Nanobody design against a response regulator from Ktedonobacterales

The target, a Ktedonobacterales response regulator or one domain of it: MIQQETCSPAQTTSPAFKLIIVVEDDADFGACLIQMIREETPYRAIHAHDAFEALRMTGHFKFDLFLLDYQLPGIDGLDLYDLLRSTEGHENVPALFITASSRLPQKELEKRKLHSLYKPFELDELTRTLRELLEPQEA

The starting nanobody, numbered sequentially along the chain: QVQLVESGGGLVQPGGSLRLSCAASRSLSDFLIMGWYRQAPGKERESVASHLNSGKTNYADSVKGRFTISRDNAKNTVYLQMNSLKPEDTAVYYCTTVELIGNILSWGQGTQVTVSS

Here is the predicted structure of the unmutated complex.
């Protein structure tokens, strides 16, 4: 009987894919962001059209990153960020803000150590920023 | 699931005012966020205003300065005071909430607001 090496050190635990919530009220731009993430990264994304939908989804999914349009109708993007992080299991989820406005509240961003991109942005800029936020480099 | 009942809609002339009410079947302290949406004929539903459990309020640019969201905890009621109404404000207005526990989203049945001369 032949006894082979049976210890399989290459077996990994089933690592979950990284899941991004994209909160964007413009349906066409939201679909574009989902497609860019799907095609250019190993990550997955779910599109929420408004803050109430996004907050509901945190009850059903565990997200690894919040990709937030800063200019959402009827809610401040920073308020939404704070609410999302108040939900169970999301207390330490990083965020990336996207915006057409130069009027971001710099002090509040610095307090929260938040990242932002201005529209229009290059695809490489988006994908690089997502990797920086999602990949385990922090210790 | 919480029940939300809107009232206060109606017909009003341009420049007029209305106050919408949303009676909740439970304490407002159960909600992470409360808000108002509207939907005009042939258009998508849009956010109008929100009231966070922190007390902070937010408004869509199209209504800022004219509409005020508020609440009465004793009556479990959320209000939308609408001043300086325009024909563009004509829509069905919906109350919406997300519960603190379970993140349950609820909608009222809506109340019609018509701004017409």

All structures and binding effects here were computed, so they are predictions and not experimental measurements.

The first variant combined Gly102→Ser and Leu105→Ala in the binder's CDR3, and it ranked far lower than the starting design. Gly102 had only grazed target Gly59, while Leu105 had rested against target Phe52 and Arg56. The variant could not be placed reliably on the target. Alanine probably left the phenylalanine ring less covered, and serine may have restricted a turn that needed glycine, but the two effects could not be separated.

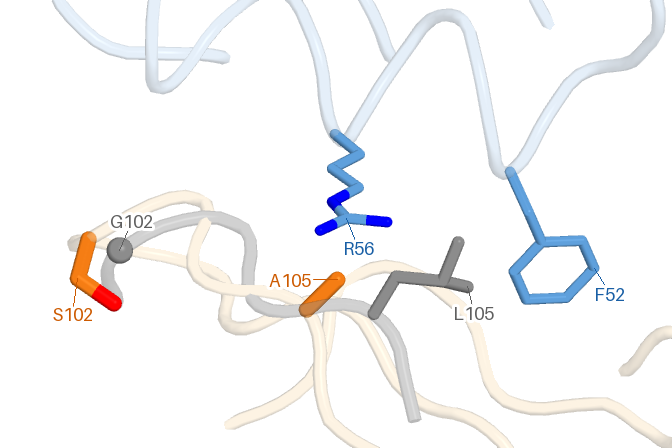
Gly102→Ser and Leu105→Ala near target Phe52 and Arg56, with old side chains in gray, new ones in orange and target residues in blue. These views use one predicted model apiece and draw its polar contacts as dashes; the description keeps to bonds found in a majority of the models.

With Leu100→Lys and Asn103→Pro, also in CDR3, the modelled interface improved. Position 100 made no lasting contact with the target as either residue. Asn103 had hydrogen-bonded to target Thr58 and the backbone of Leu55, and had touched Arg56 and Gly59. Proline gave these up and lay against Leu55. Its ring offers a nonpolar surface and stiffens the backbone, which may have suited the loop, although this pair alone could not show which replacement helped. Both were carried forward in the new running best.

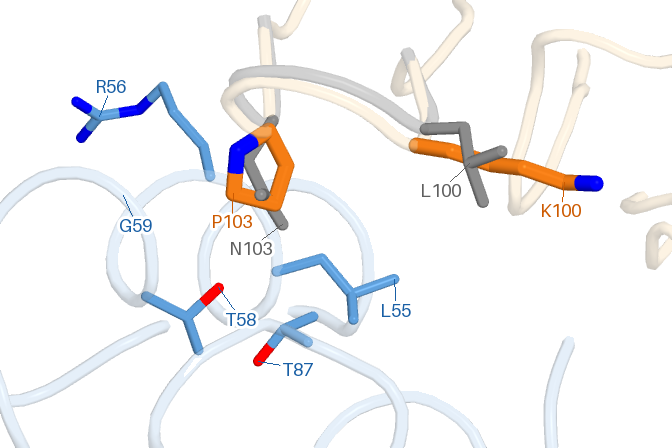
Leu100→Lys and Asn103→Pro, with target Leu55, Arg56, Thr58, Gly59 and Thr87.

Asn58→Phe, in CDR2, was predicted to bind better than the running best. The asparagine had touched target Gly74 and Ile75, and the phenylalanine kept those contacts while extending to Asp76 and Asp79. Nearby, binder Ser50 shifted its contact from target Phe52 to Gly74. A broad, flat ring can cover backbone and side-chain carbons together, and fuller coverage of this target loop was the likely benefit. Phe58 joined the running best.

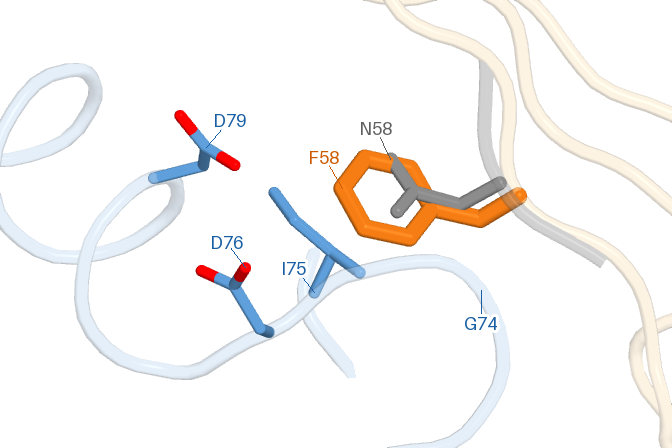
Asn58→Phe beside target Gly74, Ile75, Asp76 and Asp79.

The replacement Gly102→Trp made the modelled interaction much weaker. Glycine had been just within reach of target Gly59, yet the far larger tryptophan found no stable partner. The neighbouring binder Pro103 moved off target Leu55 and onto Gly59. This suggested a disturbed CDR3 turn, since glycine permits backbone angles that other residues adopt poorly. That reading also fitted the earlier variant containing Ser102.

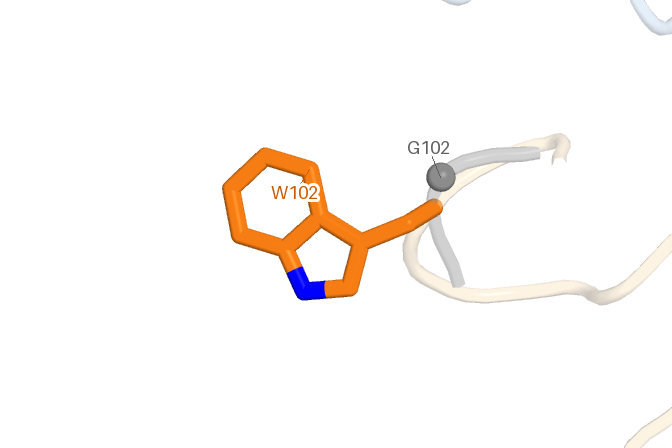
Gly102→Trp, with no target residue near enough to be drawn.

In CDR1, Leu32→Phe left the ranking essentially unchanged. Leucine had contacted target Leu83, and phenylalanine reached Leu55 and Thr87 as well. At the same time, binder Pro103 lost a contact it had been making with Thr87. The ring may simply have taken over surface that another binder residue already covered. The running best kept Leu32.

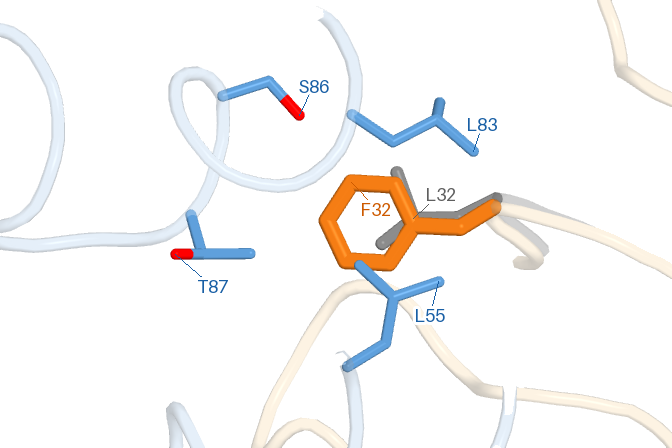
Leu32→Phe with target Leu55, Leu83, Ser86 and Thr87.

The variant carrying Ser29→Leu in CDR1 and Asn53→Asp in CDR2 was predicted to bind about as well as the running best. Neither serine nor leucine at position 29 engaged the target consistently. Asn53 had not done so either, and the aspartate only brushed target Leu83, a side chain that offers a charge no partner. Both positions appeared peripheral, and neither replacement was kept.

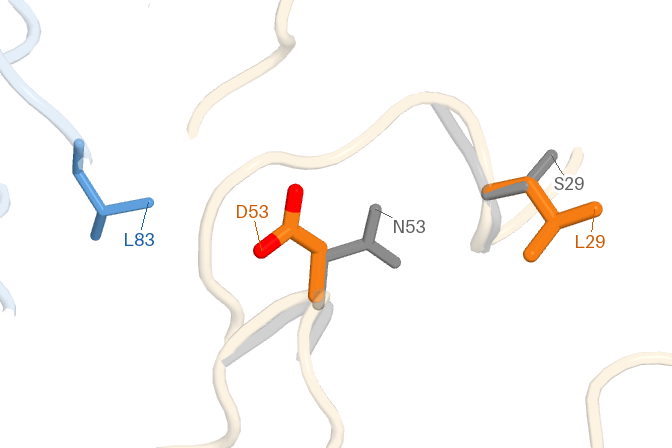
Ser29→Leu and Asn53→Asp, with target Leu83.

The modelled interface deteriorated with Pro103→Tyr. Proline had sat against target Leu55 and Thr87. Tyrosine kept Thr87, exchanged Leu55 for Gly59 and hydrogen-bonded to the backbone of Glu88. Binder Ile33 picked up Leu55, but CDR2 loosened: binder Ser50 fitted less closely against target Gly74, and binder Leu52 lost target Ile75 and Asp79. Giving up the compact, rigid proline apparently changed how the whole nanobody sat, at a cost the new hydrogen bond did not repay.

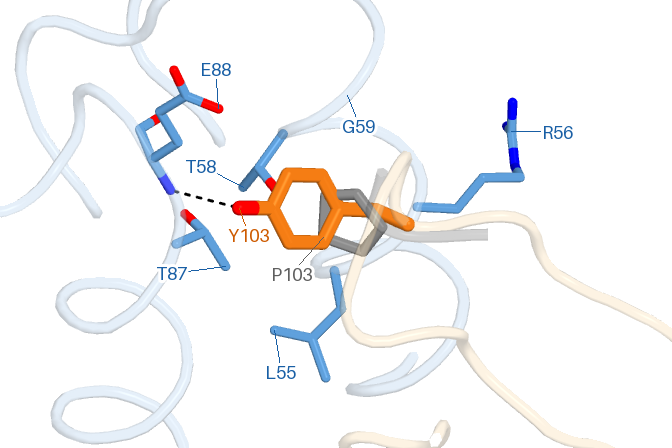
Pro103→Tyr among target Leu55, Arg56, Thr58, Gly59, Thr87 and Glu88.

Thr96→Ser and Leu105→Ile, both chemically conservative CDR3 replacements, together ranked far lower. Position 96 still touched target Phe52, and position 105 still touched Phe52 and Arg56. Elsewhere, binder Leu32 gained target Leu55, while the framework residue Tyr37 lost its hydrogen bond to target Asp50. Removing a methyl group and moving a branch point may have spoiled the fit around Phe52. The contacts explained so large a drop only in part, and neither replacement could be singled out.

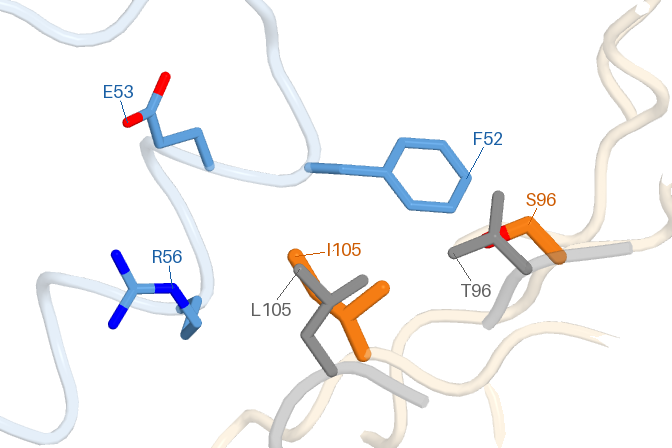
Thr96→Ser and Leu105→Ile near target Phe52, Glu53 and Arg56.

The CDR2 pair Lys56→Arg and Phe58→Thr was predicted to bind much worse. Lysine had formed a salt bridge with target Asp79, and arginine bridged to both Asp76 and Asp79. Threonine hydrogen-bonded to the backbone of target Gly74 and touched Ile75, but lacked the phenylalanine's reach to the aspartates. Binder Ser50 also sat less snugly on Gly74. Loss of the ring was a plausible cause, given its earlier benefit, though arginine was never tested alone. The added polar contacts were evidently not enough.

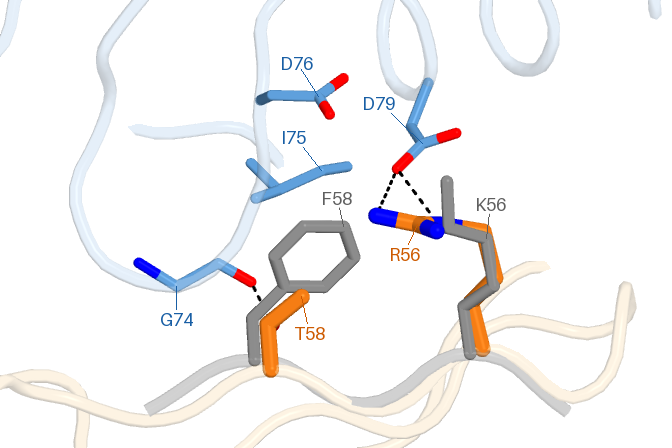
Lys56→Arg and Phe58→Thr with target Gly74, Ile75, Asp76 and Asp79.

Pro103→Asn, which restored the starting residue, weakened the modelled interaction. Asparagine recovered its hydrogen bonds to target Thr58 and the Leu55 backbone and touched Leu55 and Gly59, but lost proline's contact with Thr87. As with tyrosine, binder Ile33 gained target Leu55, while binder Ser50 and Leu52 eased away from target Gly74 and Ile75. Because Lys100 stayed in place, this variant showed that proline made a contribution of its own, perhaps by holding CDR3 in a shape that let CDR2 settle.

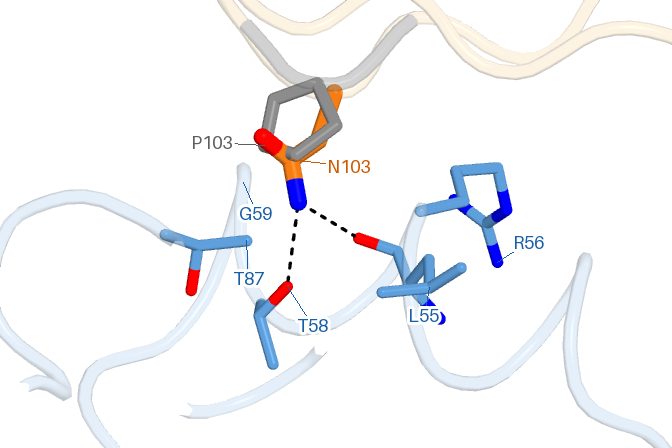
Pro103→Asn with target Leu55, Arg56, Thr58, Gly59 and Thr87.

Ile33→Lys, in CDR1, ranked far below the running best. Isoleucine had lain against target Phe52, and with lysine there was no dependable model of the complex from which to read contacts. A charged group in this nonpolar spot would probably have had to shed water without finding a compensating partner.

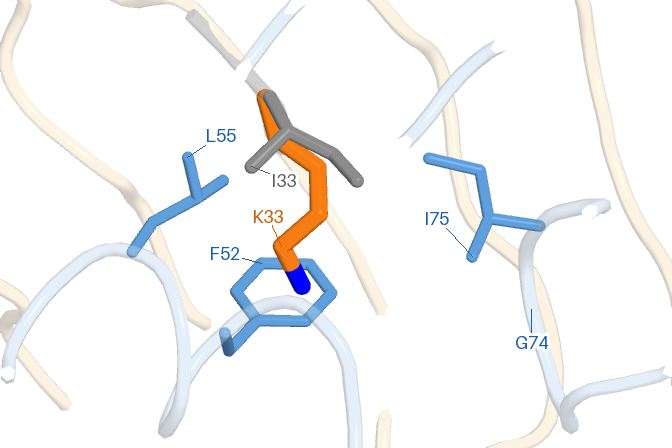
Ile33→Lys, superimposed on the earlier design's pose, with target Phe52, Leu55, Gly74 and Ile75.

After Lys56→Tyr, the binder was predicted to bind far worse. Lysine had both leaned on target Asp79 and paired with its charge, whereas the tyrosine variant had no well-defined position on the target. A neutral ring cannot form a salt bridge, and its bulk may also have been hard to fit beside binder Phe58.

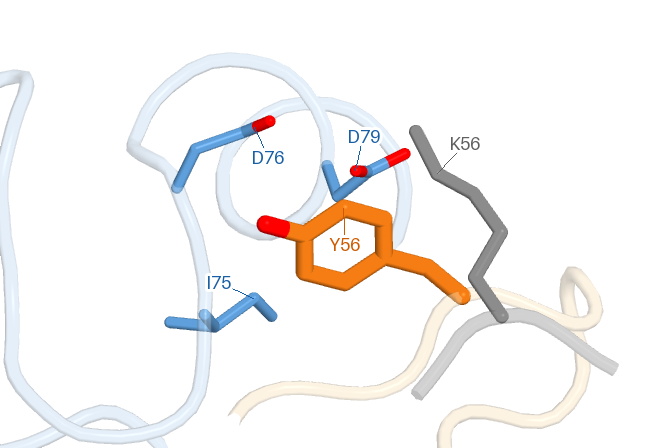
Lys56→Tyr, overlaid on the earlier design's pose, with target Ile75, Asp76 and Asp79.

With Ile33→Thr, the modelled interface deteriorated sharply. Threonine still touched target Phe52, but close contacts were lost elsewhere: binder Ser47 with target Pro73, binder Ser50 with Gly74, and binder Pro103 with Leu55. Threonine is branched like isoleucine, but smaller and more polar. Taken with the lysine variant, this suggested that position 33 needed a substantial nonpolar side chain to seat the surrounding interface.

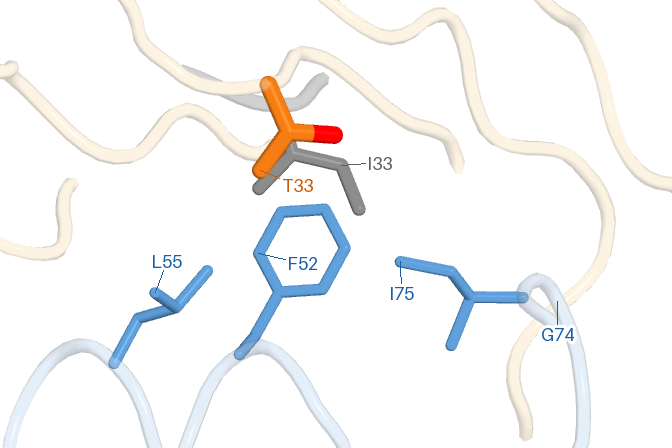
Ile33→Thr with target Phe52, Leu55, Gly74 and Ile75.

Ser50→Pro, at the start of CDR2, made the modelled interaction far weaker. Serine had hydrogen-bonded to the backbone of target Gly74. Proline touched Gly74 and Phe52, but it has no donor for that bond. Binder Ile33 gained target Leu55, while binder Ser47 lost target Pro73 and binder Phe58 lost Asp76. The missing bond probably loosened the hold on this target loop, and proline may also have distorted the binder's strand.

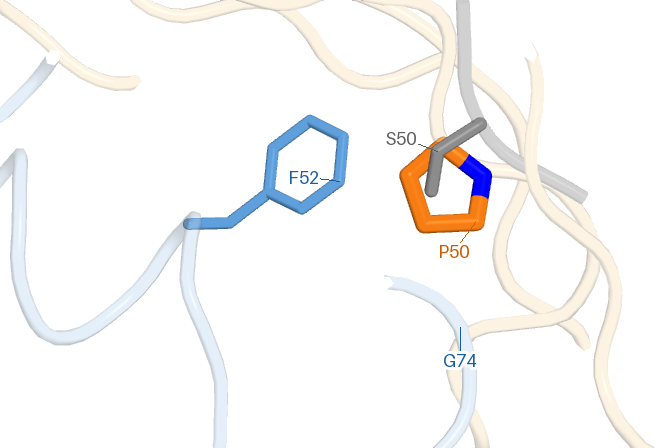
Ser50→Pro beside target Phe52 and Gly74.

The variant with Lys56→Trp and Phe58→Ile ranked much lower. The original residues had supplied the salt bridge to target Asp79 and the cover over Gly74 to Asp76, and without them the placement of the binder was too uncertain to interpret. Loss of the charge, as in the Tyr56 variant, could have been sufficient, but loss of the flat ring at position 58 may have added to it.

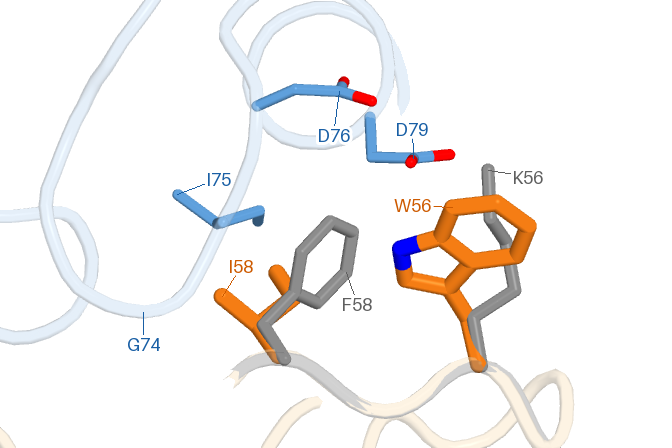
Lys56→Trp and Phe58→Ile, placed on the earlier design's pose, with target Gly74, Ile75, Asp76 and Asp79.

Leu32→Val was predicted to bind worse than the running best. Leucine had made firm contact with target Leu83, while the shorter valine only skimmed Leu55 and Leu83. Since phenylalanine had been tolerated here, the position seemed to need enough length to reach the target's leucines, with no benefit from further bulk.

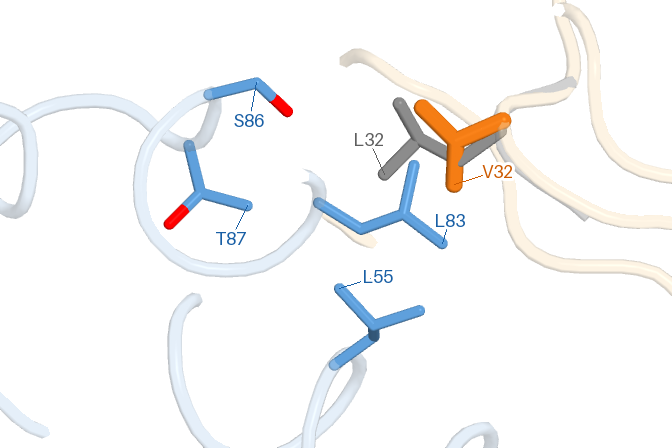
Leu32→Val with target Leu55, Leu83, Ser86 and Thr87.

The best design overall carried Asn58→Phe, Leu100→Lys and Asn103→Pro. It ranked far higher than the starting nanobody, and its interface was modelled with confidence.

Its sequence: QVQLVESGGGLVQPGGSLRLSCAASRSLSDFLIMGWYRQAPGKERESVASHLNSGKTFYADSVKGRFTISRDNAKNTVYLQMNSLKPEDTAVYYCTTVEKIGPILSWGQGTQVTVSS

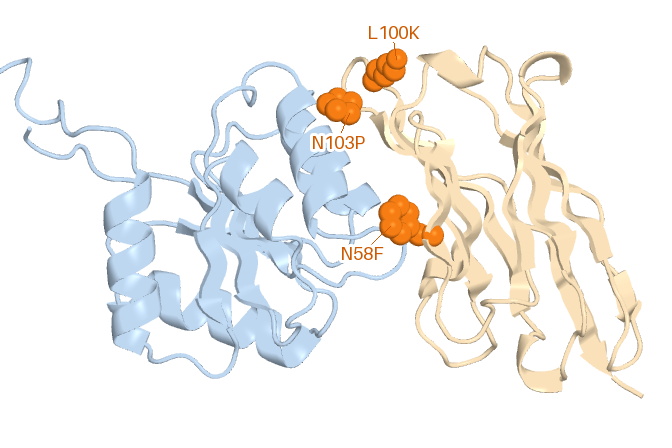
The whole final complex, with the target in pale blue, the binder in pale orange and the side chains that differ from the start as orange spheres.

For this target, the predictions favored a close, largely nonpolar fit around its helical residues Phe52, Leu55 and Leu83. Binder Ile33, Tyr37, Thr96, Val98 and Leu105 surrounded Phe52, with Tyr37 also hydrogen-bonding to target Asp50. Binder position 32 needed the reach of leucine or phenylalanine, and CDR3 did best with glycine at 102 and proline at 103. Along the target's Pro73 to Asp79 stretch, the predictions favored a small hydrogen-bond donor at binder position 50, an aromatic ring at 58 and lysine at 56 to pair with Asp79, with binder Leu52 lying across target Ile75, Asp79 and Leu83.

They argued against polar or charged residues at binder position 33, a shorter side chain at 32, proline at 50, aromatics at 56 and bulk at 102. Changes to Leu105 called for caution, although they were tested only in pairs. Extra hydrogen bonds or salt bridges were not favored when they came at the expense of the fit provided by Phe58 and Pro103.